User: The target is a bacteriophage T5 Orf172 DNA-binding domain-containing protein from Caudoviricetes sp.: MIDERKNKIERLMVLEGNLPKVGLFQITEDILHNYVQAYNDLNGKGGAGVRRYTNYKFARKIAGMNLLSILFDRGANCNQIKSGIVYIIGNPIFTEHYKIGMTMDLNSRLSSYQTCDPFRKYHIVKYQFVEDRKKIEKCLLSHPNILKEEGEWVKKLNALEIFDKICQVNDRRKELS

The starting design is a 64-residue minibinder: SEEKLLQRVLKQLKKRGLDIEEDEDNFNYRQVKKAVKMLIKYGMTDDEDVVGIANFLFFILRDD

Predicted structure:
Amino acid sequence: MIDERKNKIERLMVLEGNLPKVGLFQITEDILHNYVQAYNDLNGKGGAGVRRYTNYKFARKIAGMNLLSILFDRGANCNQIKSGIVYIIGNPIFTEHYKIGMTMDLNSRLSSYQTCDPFRKYHIVKYQFVEDRKKIEKCLLSHPNILKEEGEWVKKLNALEIFDKICQVNDRRKELS
Amino acid sequence: SEEKLLQRVLKQLKKRGLDIEEDEDNFNYRQVKKAVKMLIKYGMTDDEDVVGIANFLFFILRDD
């Protein structure tokens, strides 16, 4: 089960990394279909996860809007863009800790971590697209129940729960607007 | 303006066969409005951008 989630994260990151860097009209139906399936396999476990998996048309709409946000972020001037991704990254060698971070390109960011690990064992544990990545990362790192060790490294205890609470609230507002 | 850009996108979707009712309770309409706000946020208001977003929105919002 944990290995399945890692595989789903890696597949989604590969698909995101292979997205065209120019023009929305360059996205093919195959690329969209593959992204939608990968996104919903990873993110369909919420309270409505079963419904999302059994209603492909609705799942396509949700995943597609998330993909649209990625395409805009990759095509825009990064100095002016607040939107992006907040994430929790892990490595089996760090049994008690995760690192919290943010990026505009998750696949590129993971590759950077792997260059510092000869065994290339870093993996994304959770991630979420948000409207203001710096604000959300700050909220995560300053949360009273986040147990910081050094810099952005935190103890695993409660980290996933707090991530879900902070990111789900912001994601809900994005969905409703 | 946001309203003019919205109408341009809706027109392109209608040309593709996706006629979206302009009703705040319509889920598809709300997604089109979100996409228009993204176009404005990133300064992507040329005809090419409108055609591109409409093509993308058609693929995700269409009825199968």
């Amino acid at each position: 089960m944990i290995d399945e989630r890692k595989n789903k994260i890696e597949r989604l990151m590969v698909l995101e990394g292979n997205l065209p860097k120019v023009g929305l009209f360059q996205i093919t139906e195959d690329i969209l279909h593959n992204y939608v399936q990968a996104y919903n396999d990873l993110n369909g476990k919420g309270g409505a996860g079963v419904r999302r998996y059994t209603n492909y048309k609705f799942a396509r709409k949700i995943a597609g809007m998330n993909l649209l946000s990625i395409l805009f972020d990759r095509g825009a001037n990064c100095n002016q863009i607040k939107s992006g991704i907040v994430y929790i990254i892990g490595n089996p060698i760090f049994t008690e800790h995760y690192k919290i971070g943010m990026t505009m390109d998750l696949n590129s960011r993971l590759s950077s971590y792997q260059t510092c690990d000869p065994f290339r064992k870093y993996h994304i544990v959770k991630y979420q697209f948000v409207e203001d990545r710096k604000k959300i990362e700050k909220c995560l790192l300053s949360h009273p129940n986040i147990l910081k060790e050094e810099g952005e490294w935190v103890k695993k205890l409660n980290a996933l729960e707090i991530f879900d609470k902070i990111c789900q609230v912001n994601d809900r507002r994005k969905e409703l607007s | 303006s946001e309203e003019k850009l919205l109408q341009r996108v809706l027109k392109q979707l209608k040309k593709r066969g996706l006629d979206i009712e302009e009703d705040e309770d319509n889920f598809n309409y709300r997604q089109v409005k979100k996409a228009v706000k993204m176009l404005i946020k990133y300064g992507m208001t040329d005809d090419e951008d409108v055609v591109g977003i409409a093509n993308f929105l058609f693929f995700i919002l269409r009825d199968d």

How does it sit on the target?

Expert: All structures and binding effects here are computed, not measured. The binder lays its second and third helices against a target helix. Binder Met38 and Ile53 cover target Leu68 and Phe72, while binder Phe56 and Ile60 settle around target Gly64. In the binder's tail, Arg62 and Asp64 form salt bridges with target Glu29 and Arg60, respectively.

User: In the binder's second helix, Ala35 grazes target Met65 and Leu68, while Tyr42 rests on target Phe72 and hydrogen-bonds to Asp73. Would Ala35→Met + Tyr42→Asp be worth keeping?

Expert: No, predicted binding declines, and the variant has no reliable placement. Methionine may crowd the interface, or aspartate may repel target Asp73.

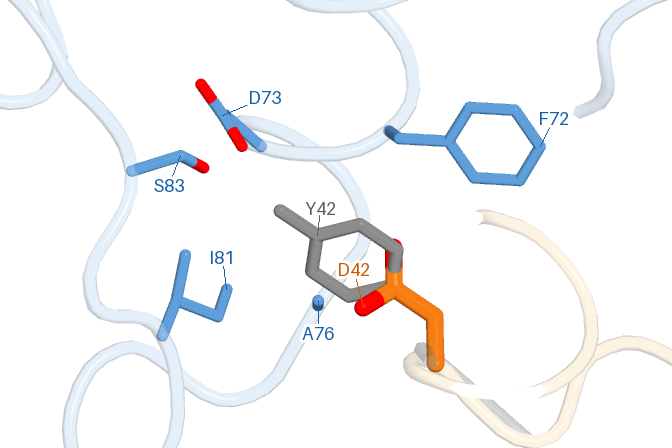
Tyr42→Asp is overlaid on the earlier pose near target Phe72 and Asp73, with the old side chain gray, the new one orange and target residues blue. In every panel, a dashed line is a polar contact in that particular model; the text follows the consensus of the predictions, so the two can differ.

User: Binder Asn28, in the same helix, hydrogen-bonds to target Lys61. Is binding better or worse after Asn28→Glu?

Expert: Worse, by prediction. Glutamate makes a salt bridge with that lysine, so the contacts don't explain the decline.

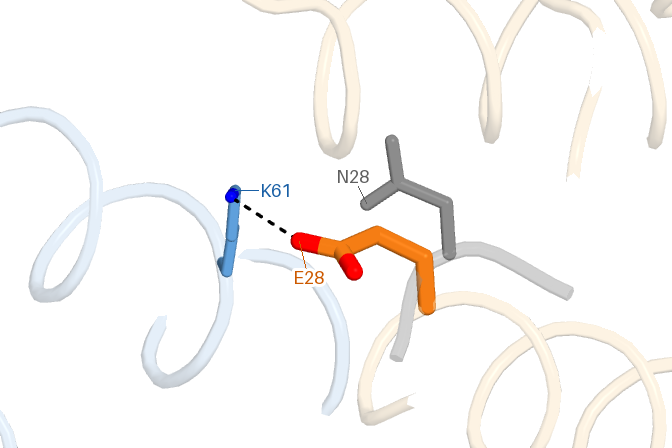
Asn28→Glu is shown beside target Lys61.

User: Would Ala35→Leu alone, at that light contact with target Met65 and Leu68, make a stronger or weaker candidate?

Expert: Far weaker in the prediction, with no dependable pose. Both larger replacements appear in weaker variants, suggesting there is room only for a small side chain.

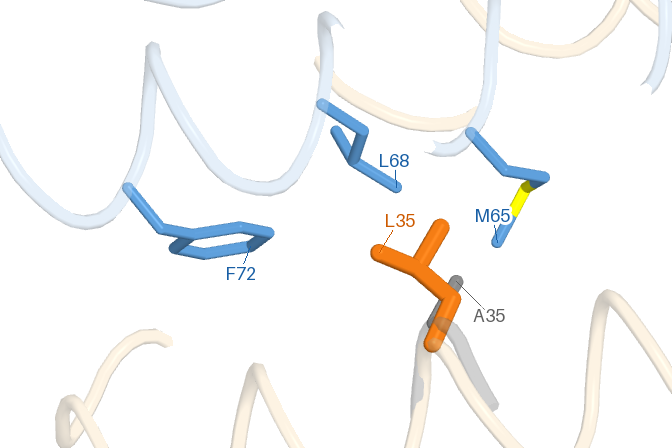
Ala35→Leu is overlaid on the earlier pose near target Met65, Leu68 and Phe72.

User: Binder Leu39 touches target Phe72, while Asn55, in the binder's third helix, has no regular partner. What is expected of Leu39→Arg + Asn55→Leu?

Expert: Decline. The docking becomes uncertain. A charge at the hydrophobic patch could be responsible, though the mutations aren't separated.

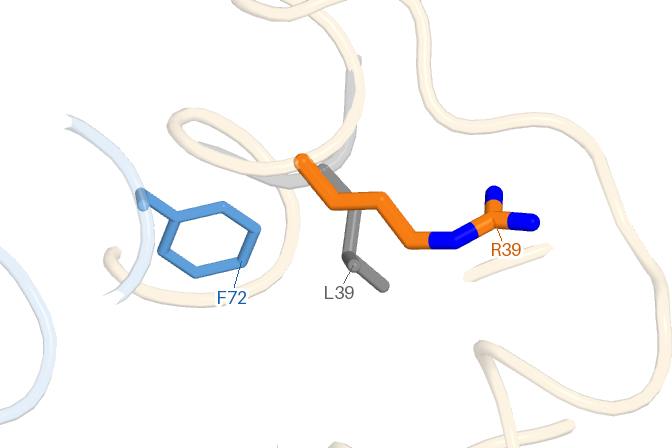
Leu39→Arg is overlaid on the earlier pose beside target Phe72.

User: Binder Phe27, in the second helix, lies against target Phe58, Lys61 and Ile62, and binder Arg62 pairs with target Glu29. Would binding stay the same with Phe27→Tyr + Arg62→Phe?

Expert: No, it is predicted to decrease, and no clear pose emerges. Burying a hydroxyl or removing the salt bridge could each be costly.

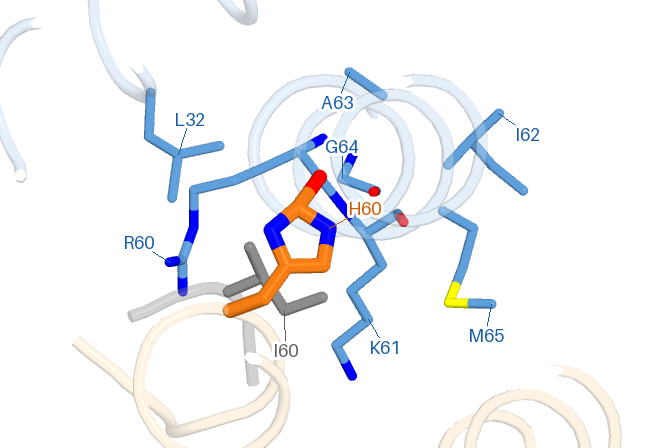
Ile60→His is shown near target Leu32, Gly64 and Met65.

User: Weaker or stronger: the binder with Lys41→Gln + Ile60→His? Its second-helix Lys41 has no lasting contact, while its third-helix Ile60 nestles against target Leu32, Gly64 and Met65.

Expert: Much weaker, as computed, with no trustworthy placement. A polar ring probably suits that hydrophobic site poorly, although Lys41→Gln may contribute.

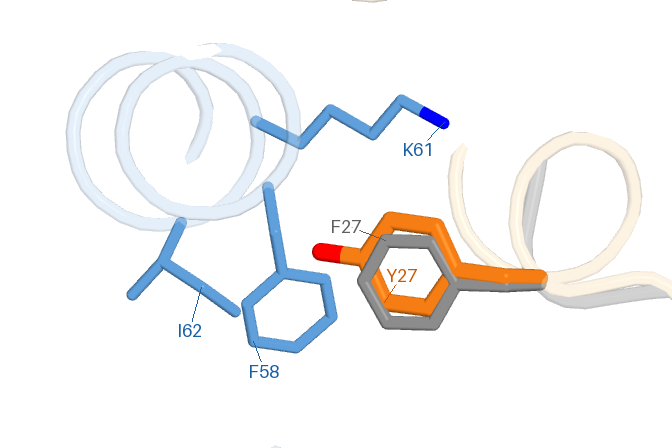
Phe27→Tyr is overlaid on the earlier pose near target Phe58, Lys61 and Ile62.

User: Would Asn28→Trp, replacing the amide that bonds to target Lys61, be worth adopting?

Expert: No, modelled binding falls and the pose is unresolved. Since glutamate also does worse, a small neutral polar residue may fit best. The starting design remains the current lead.

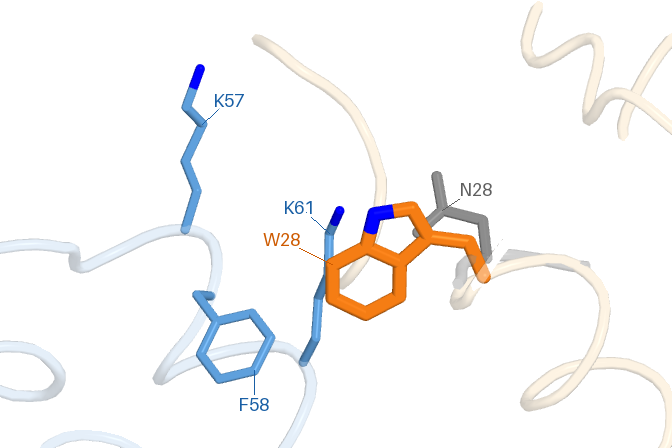
Asn28→Trp is overlaid on the earlier pose near target Lys57, Phe58 and Lys61.

User: Binder Met44, in the loop between the second and third helices, leans on target Phe72. Better or worse after Met44→Gln?

Expert: Far better, by prediction, making this the current lead. Glutamine still touches target Phe72, reaches Cys78 and hydrogen-bonds to the backbone of Ala76 and Cys78. Its amide probably anchors this target loop in a way methionine cannot. The gain comes despite binder Leu39 leaving target Phe72 and binder Asp64 losing its salt bridge.

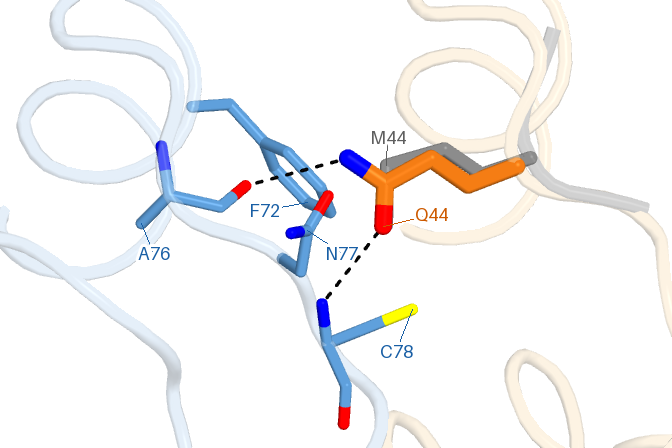
Met44→Gln is shown in the new pose with target Phe72, Ala76, Asn77 and Cys78.

User: In the binder's third helix, Glu48 now pairs with target Lys134, and Ile53 covers target Leu68 and Phe72. Is Glu48→Lys + Ile53→Val a stronger or weaker candidate?

Expert: Weaker, the prediction suggests. The lysine meets target Asn79, and the valine touches Cys78 instead of the hydrophobic pair. Either the lost salt bridge or the reduced coverage could account for it.

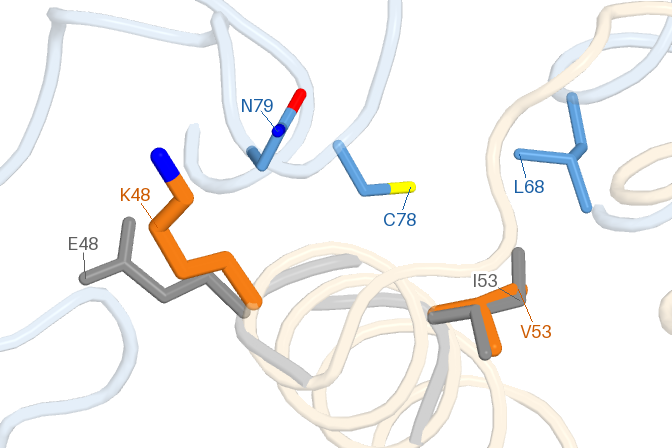
Glu48→Lys + Ile53→Val is shown in the new pose with target Leu68, Cys78 and Asn79.

User: Binder Tyr42 contacts target Phe72 and Asp73, and third-helix Phe59 lies on target Thr28, Glu29 and Leu32. What verdict describes the expected effect of Tyr42→His + Phe59→Met?

Expert: Improvement. Both join the current lead. Histidine rests on target Phe72 and hydrogen-bonds to its backbone, while methionine touches target Ile27, Glu29 and Leu32. Binder Asp49 also gains a salt bridge with target Lys134. The new polar contacts or methionine's flexibility may help.

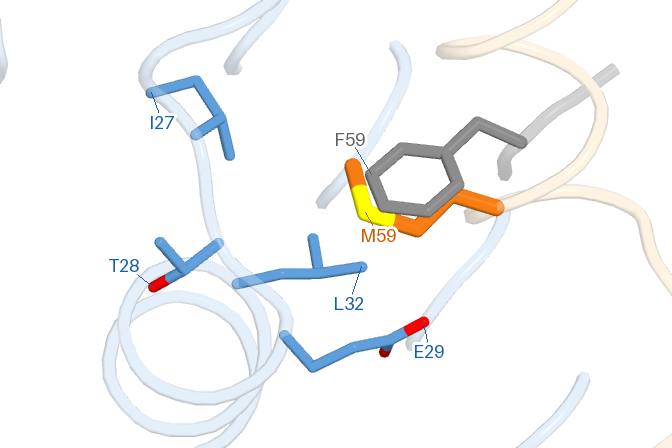
Phe59→Met is shown with target Ile27, Thr28, Glu29 and Leu32.

User: Binder Glu48 now sits against target Asn79, and the binder's own Phe58, in the third helix, has no consistent contact. Would Glu48→Lys + Phe58→Leu leave binding unchanged?

Expert: No, it is expected to decrease. Lysine only brushes target Asn79, and leucine finds no partner. Binder His42 loses its hydrogen bond and binder Asp49 its salt bridge, so the cost may be indirect.

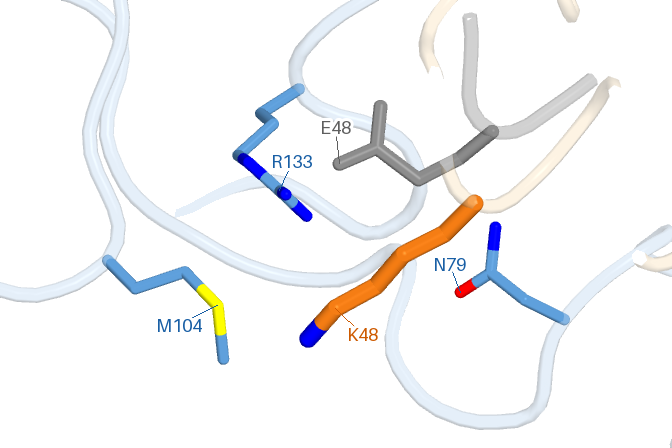
Glu48→Lys is shown near target Asn79, Met104 and Arg133.

User: Weaker or stronger with Glu48→Lys + Phe56→Tyr? The glutamate touches target Asn79, and the third-helix phenylalanine sits among target Leu24, Ile27, Leu67, Leu68 and Leu71.

Expert: Stronger, as modelled, and both carry forward. Tyrosine fits against target Phe25, Ile27, Gly64, Leu68 and Ile81, hydrogen-bonding to the backbone of Gly64 and Leu68. Lysine just skims target Asn79 and Met104. A ring whose hydroxyl finds partners within a hydrophobic pocket is a plausible explanation, but neither mutation is tested alone.

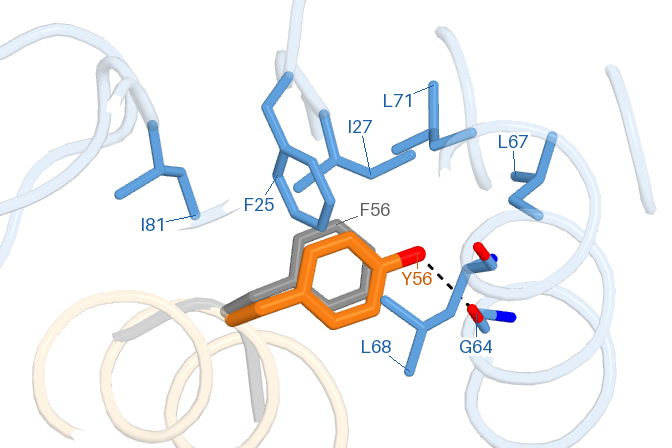
Phe56→Tyr is shown in the new pose with target Phe25, Ile27, Gly64, Leu68 and Ile81.

User: Binder Gln44 now hydrogen-bonds to target Ala76, Asn77 and Cys78, while third-helix Leu57 grazes target Met65. Is Gln44→Ala + Leu57→Ile worth keeping?

Expert: No, predicted binding drops sharply. Alanine scarcely reaches target Phe72, and isoleucine only brushes target Met65 and Leu68. Losing the amide's bonds to the loop is the likeliest cause, though isoleucine may share the blame.

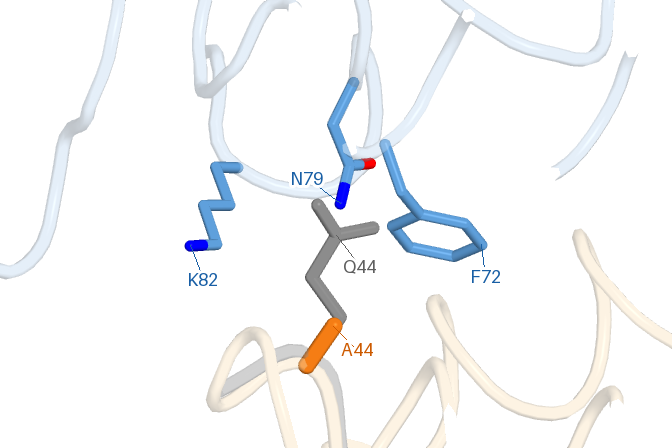
Gln44→Ala is shown in the new pose with target Phe72, Asn79 and Lys82.

User: Binder Tyr56 bonds to target Gly64 and Leu68, and binder Phe58 now touches target Phe129. Does Tyr56→Leu + Phe58→Ile make a stronger or weaker candidate?

Expert: Weaker, according to the prediction. Isoleucine retains target Phe129. Leucine contacts target Phe25, Leu68, Cys78 and Ile81 but cannot make tyrosine's hydrogen bonds, which may explain the decline.

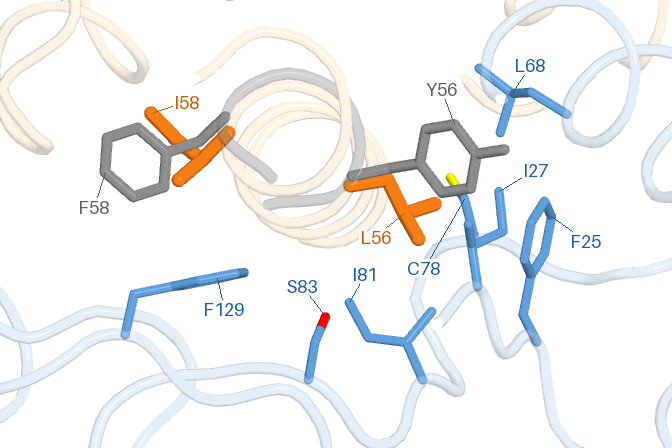
Tyr56→Leu + Phe58→Ile is shown with target Phe25, Leu68, Cys78, Ile81 and Phe129.

User: Binder Leu61 ends the third helix against target Lys61. What is the predicted consequence of Leu61→Tyr?

Expert: Decline, and a large one. Tyrosine keeps that contact, but binder Gln44 loses its bond to target Asn77, and binder Asn55 parts from target Ile81 and Met104. The larger ring may shift the binder.

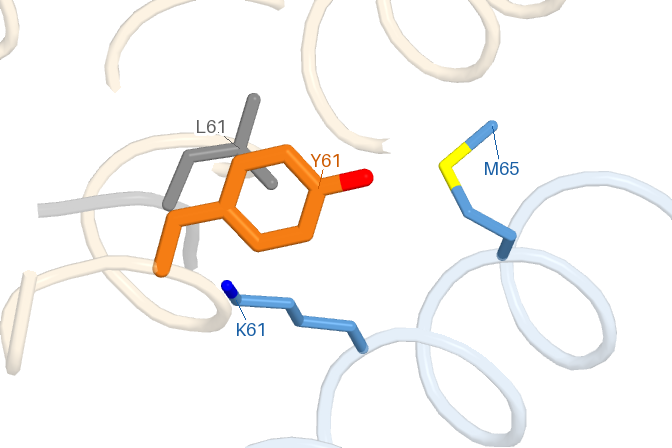
Leu61→Tyr is shown beside target Lys61 and Met65.

User: Binder Asp49, in the third helix, touches target Cys78 and hydrogen-bonds to Asn79. Binder Arg62 pairs with target Glu29, close to the like charges of target Arg60 and Arg173. Would binding hold steady with Asp49→Leu + Arg62→Lys?

Expert: No, computed binding falls steeply. Leucine touches target Cys78 and Asn79 without the hydrogen bond, and lysine trades the salt bridge for a backbone hydrogen bond with target Arg173. Either lost polar contact could matter.

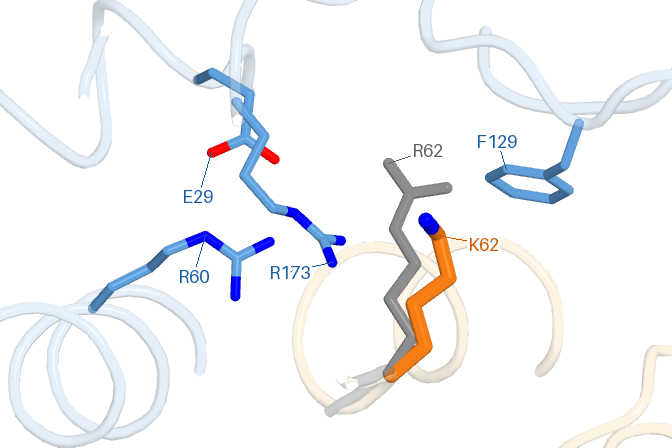
Arg62→Lys is shown with target Glu29, Arg60, Phe129 and Arg173.

User: Weaker or stronger with Gln44→Arg, replacing the amide that grips target Ala76, Asn77 and Cys78?

Expert: Far weaker, by prediction. Arginine touches target Phe72 and Asn77 and bonds to the backbone of Gly75 and Ala76. Like methionine and alanine, however, it misses target Cys78, suggesting that glutamine's length and its ability to both donate and accept hydrogen bonds matter.

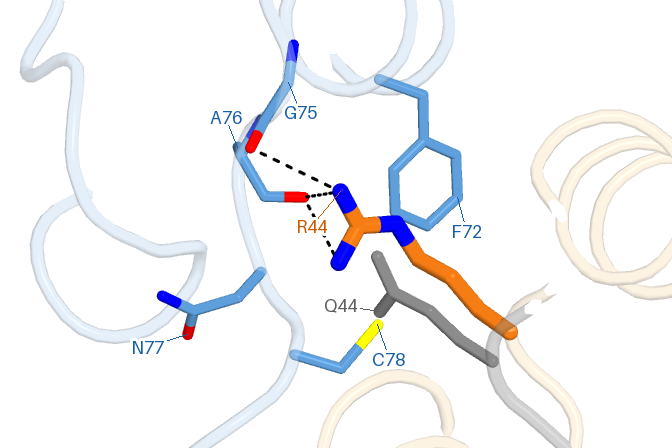
Gln44→Arg is shown with target Phe72, Gly75, Ala76, Asn77 and Cys78.

User: Binder Leu61 rests on target Lys61, and tail residue Asp63 skims target Lys57 and Lys61. Would Leu61→Ile + Asp63→Glu be worth adopting?

Expert: No, predicted binding is much worse. Glutamate gains a salt bridge with target Lys61, but isoleucine hardly reaches that residue, and binder Gln44 again loses its bond to target Asn77. Leucine's shape may help seat the helix, though the pair leaves this uncertain.

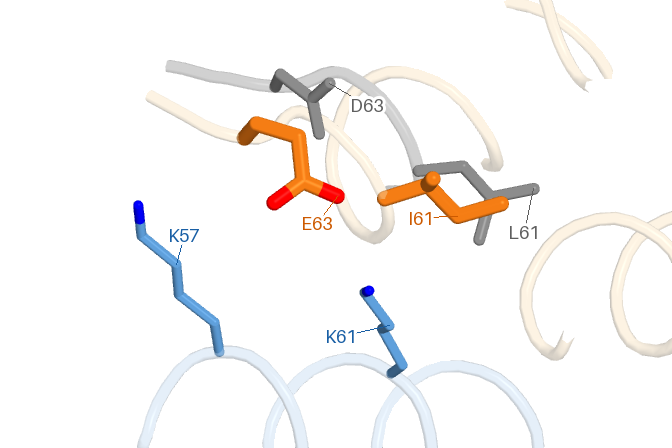
Leu61→Ile + Asp63→Glu is shown with target Lys57 and Lys61.

User: Which design comes out best overall?

Expert: The one carrying Tyr42→His + Met44→Gln + Glu48→Lys + Phe56→Tyr + Phe59→Met. It has a confidently modelled interface and is predicted to bind far better than the start.

Its sequence is: SEEKLLQRVLKQLKKRGLDIEEDEDNFNYRQVKKAVKMLIKHGQTDDKDVVGIANYLFMILRDD

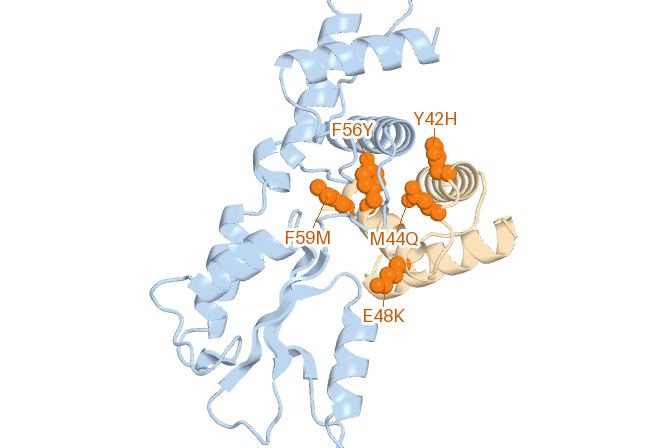
The final complex shows the target in pale blue and the binder in pale orange, with side chains that differ from the start as orange spheres.

User: What does this target want from a binder?

Expert: The predictions favor hydrophobic coverage secured by hydrogen bonds to the target's backbone. Binder Met38, Leu39 and Ile53 cover the patch around target Leu68 and Phe72, with binder Ile60 over target Leu32 and Met65. The clearest preference is glutamine at binder position 44, gripping the target loop from Ala76 to Cys78. Binder Tyr56, His42 and Met59 also look favorable, though each arrives in a pair.

At the edges, the predictions favor keeping binder Asn28 and Leu61 against target Lys61 and, less certainly, binder Asp49 by target Asn79 and binder Arg62 by target Glu29. They argue against bulk at binder position 35, arginine at 44 and tyrosine at 61, and probably against polar residues at 39 and 60. An added salt bridge alone is no assurance of better predicted binding.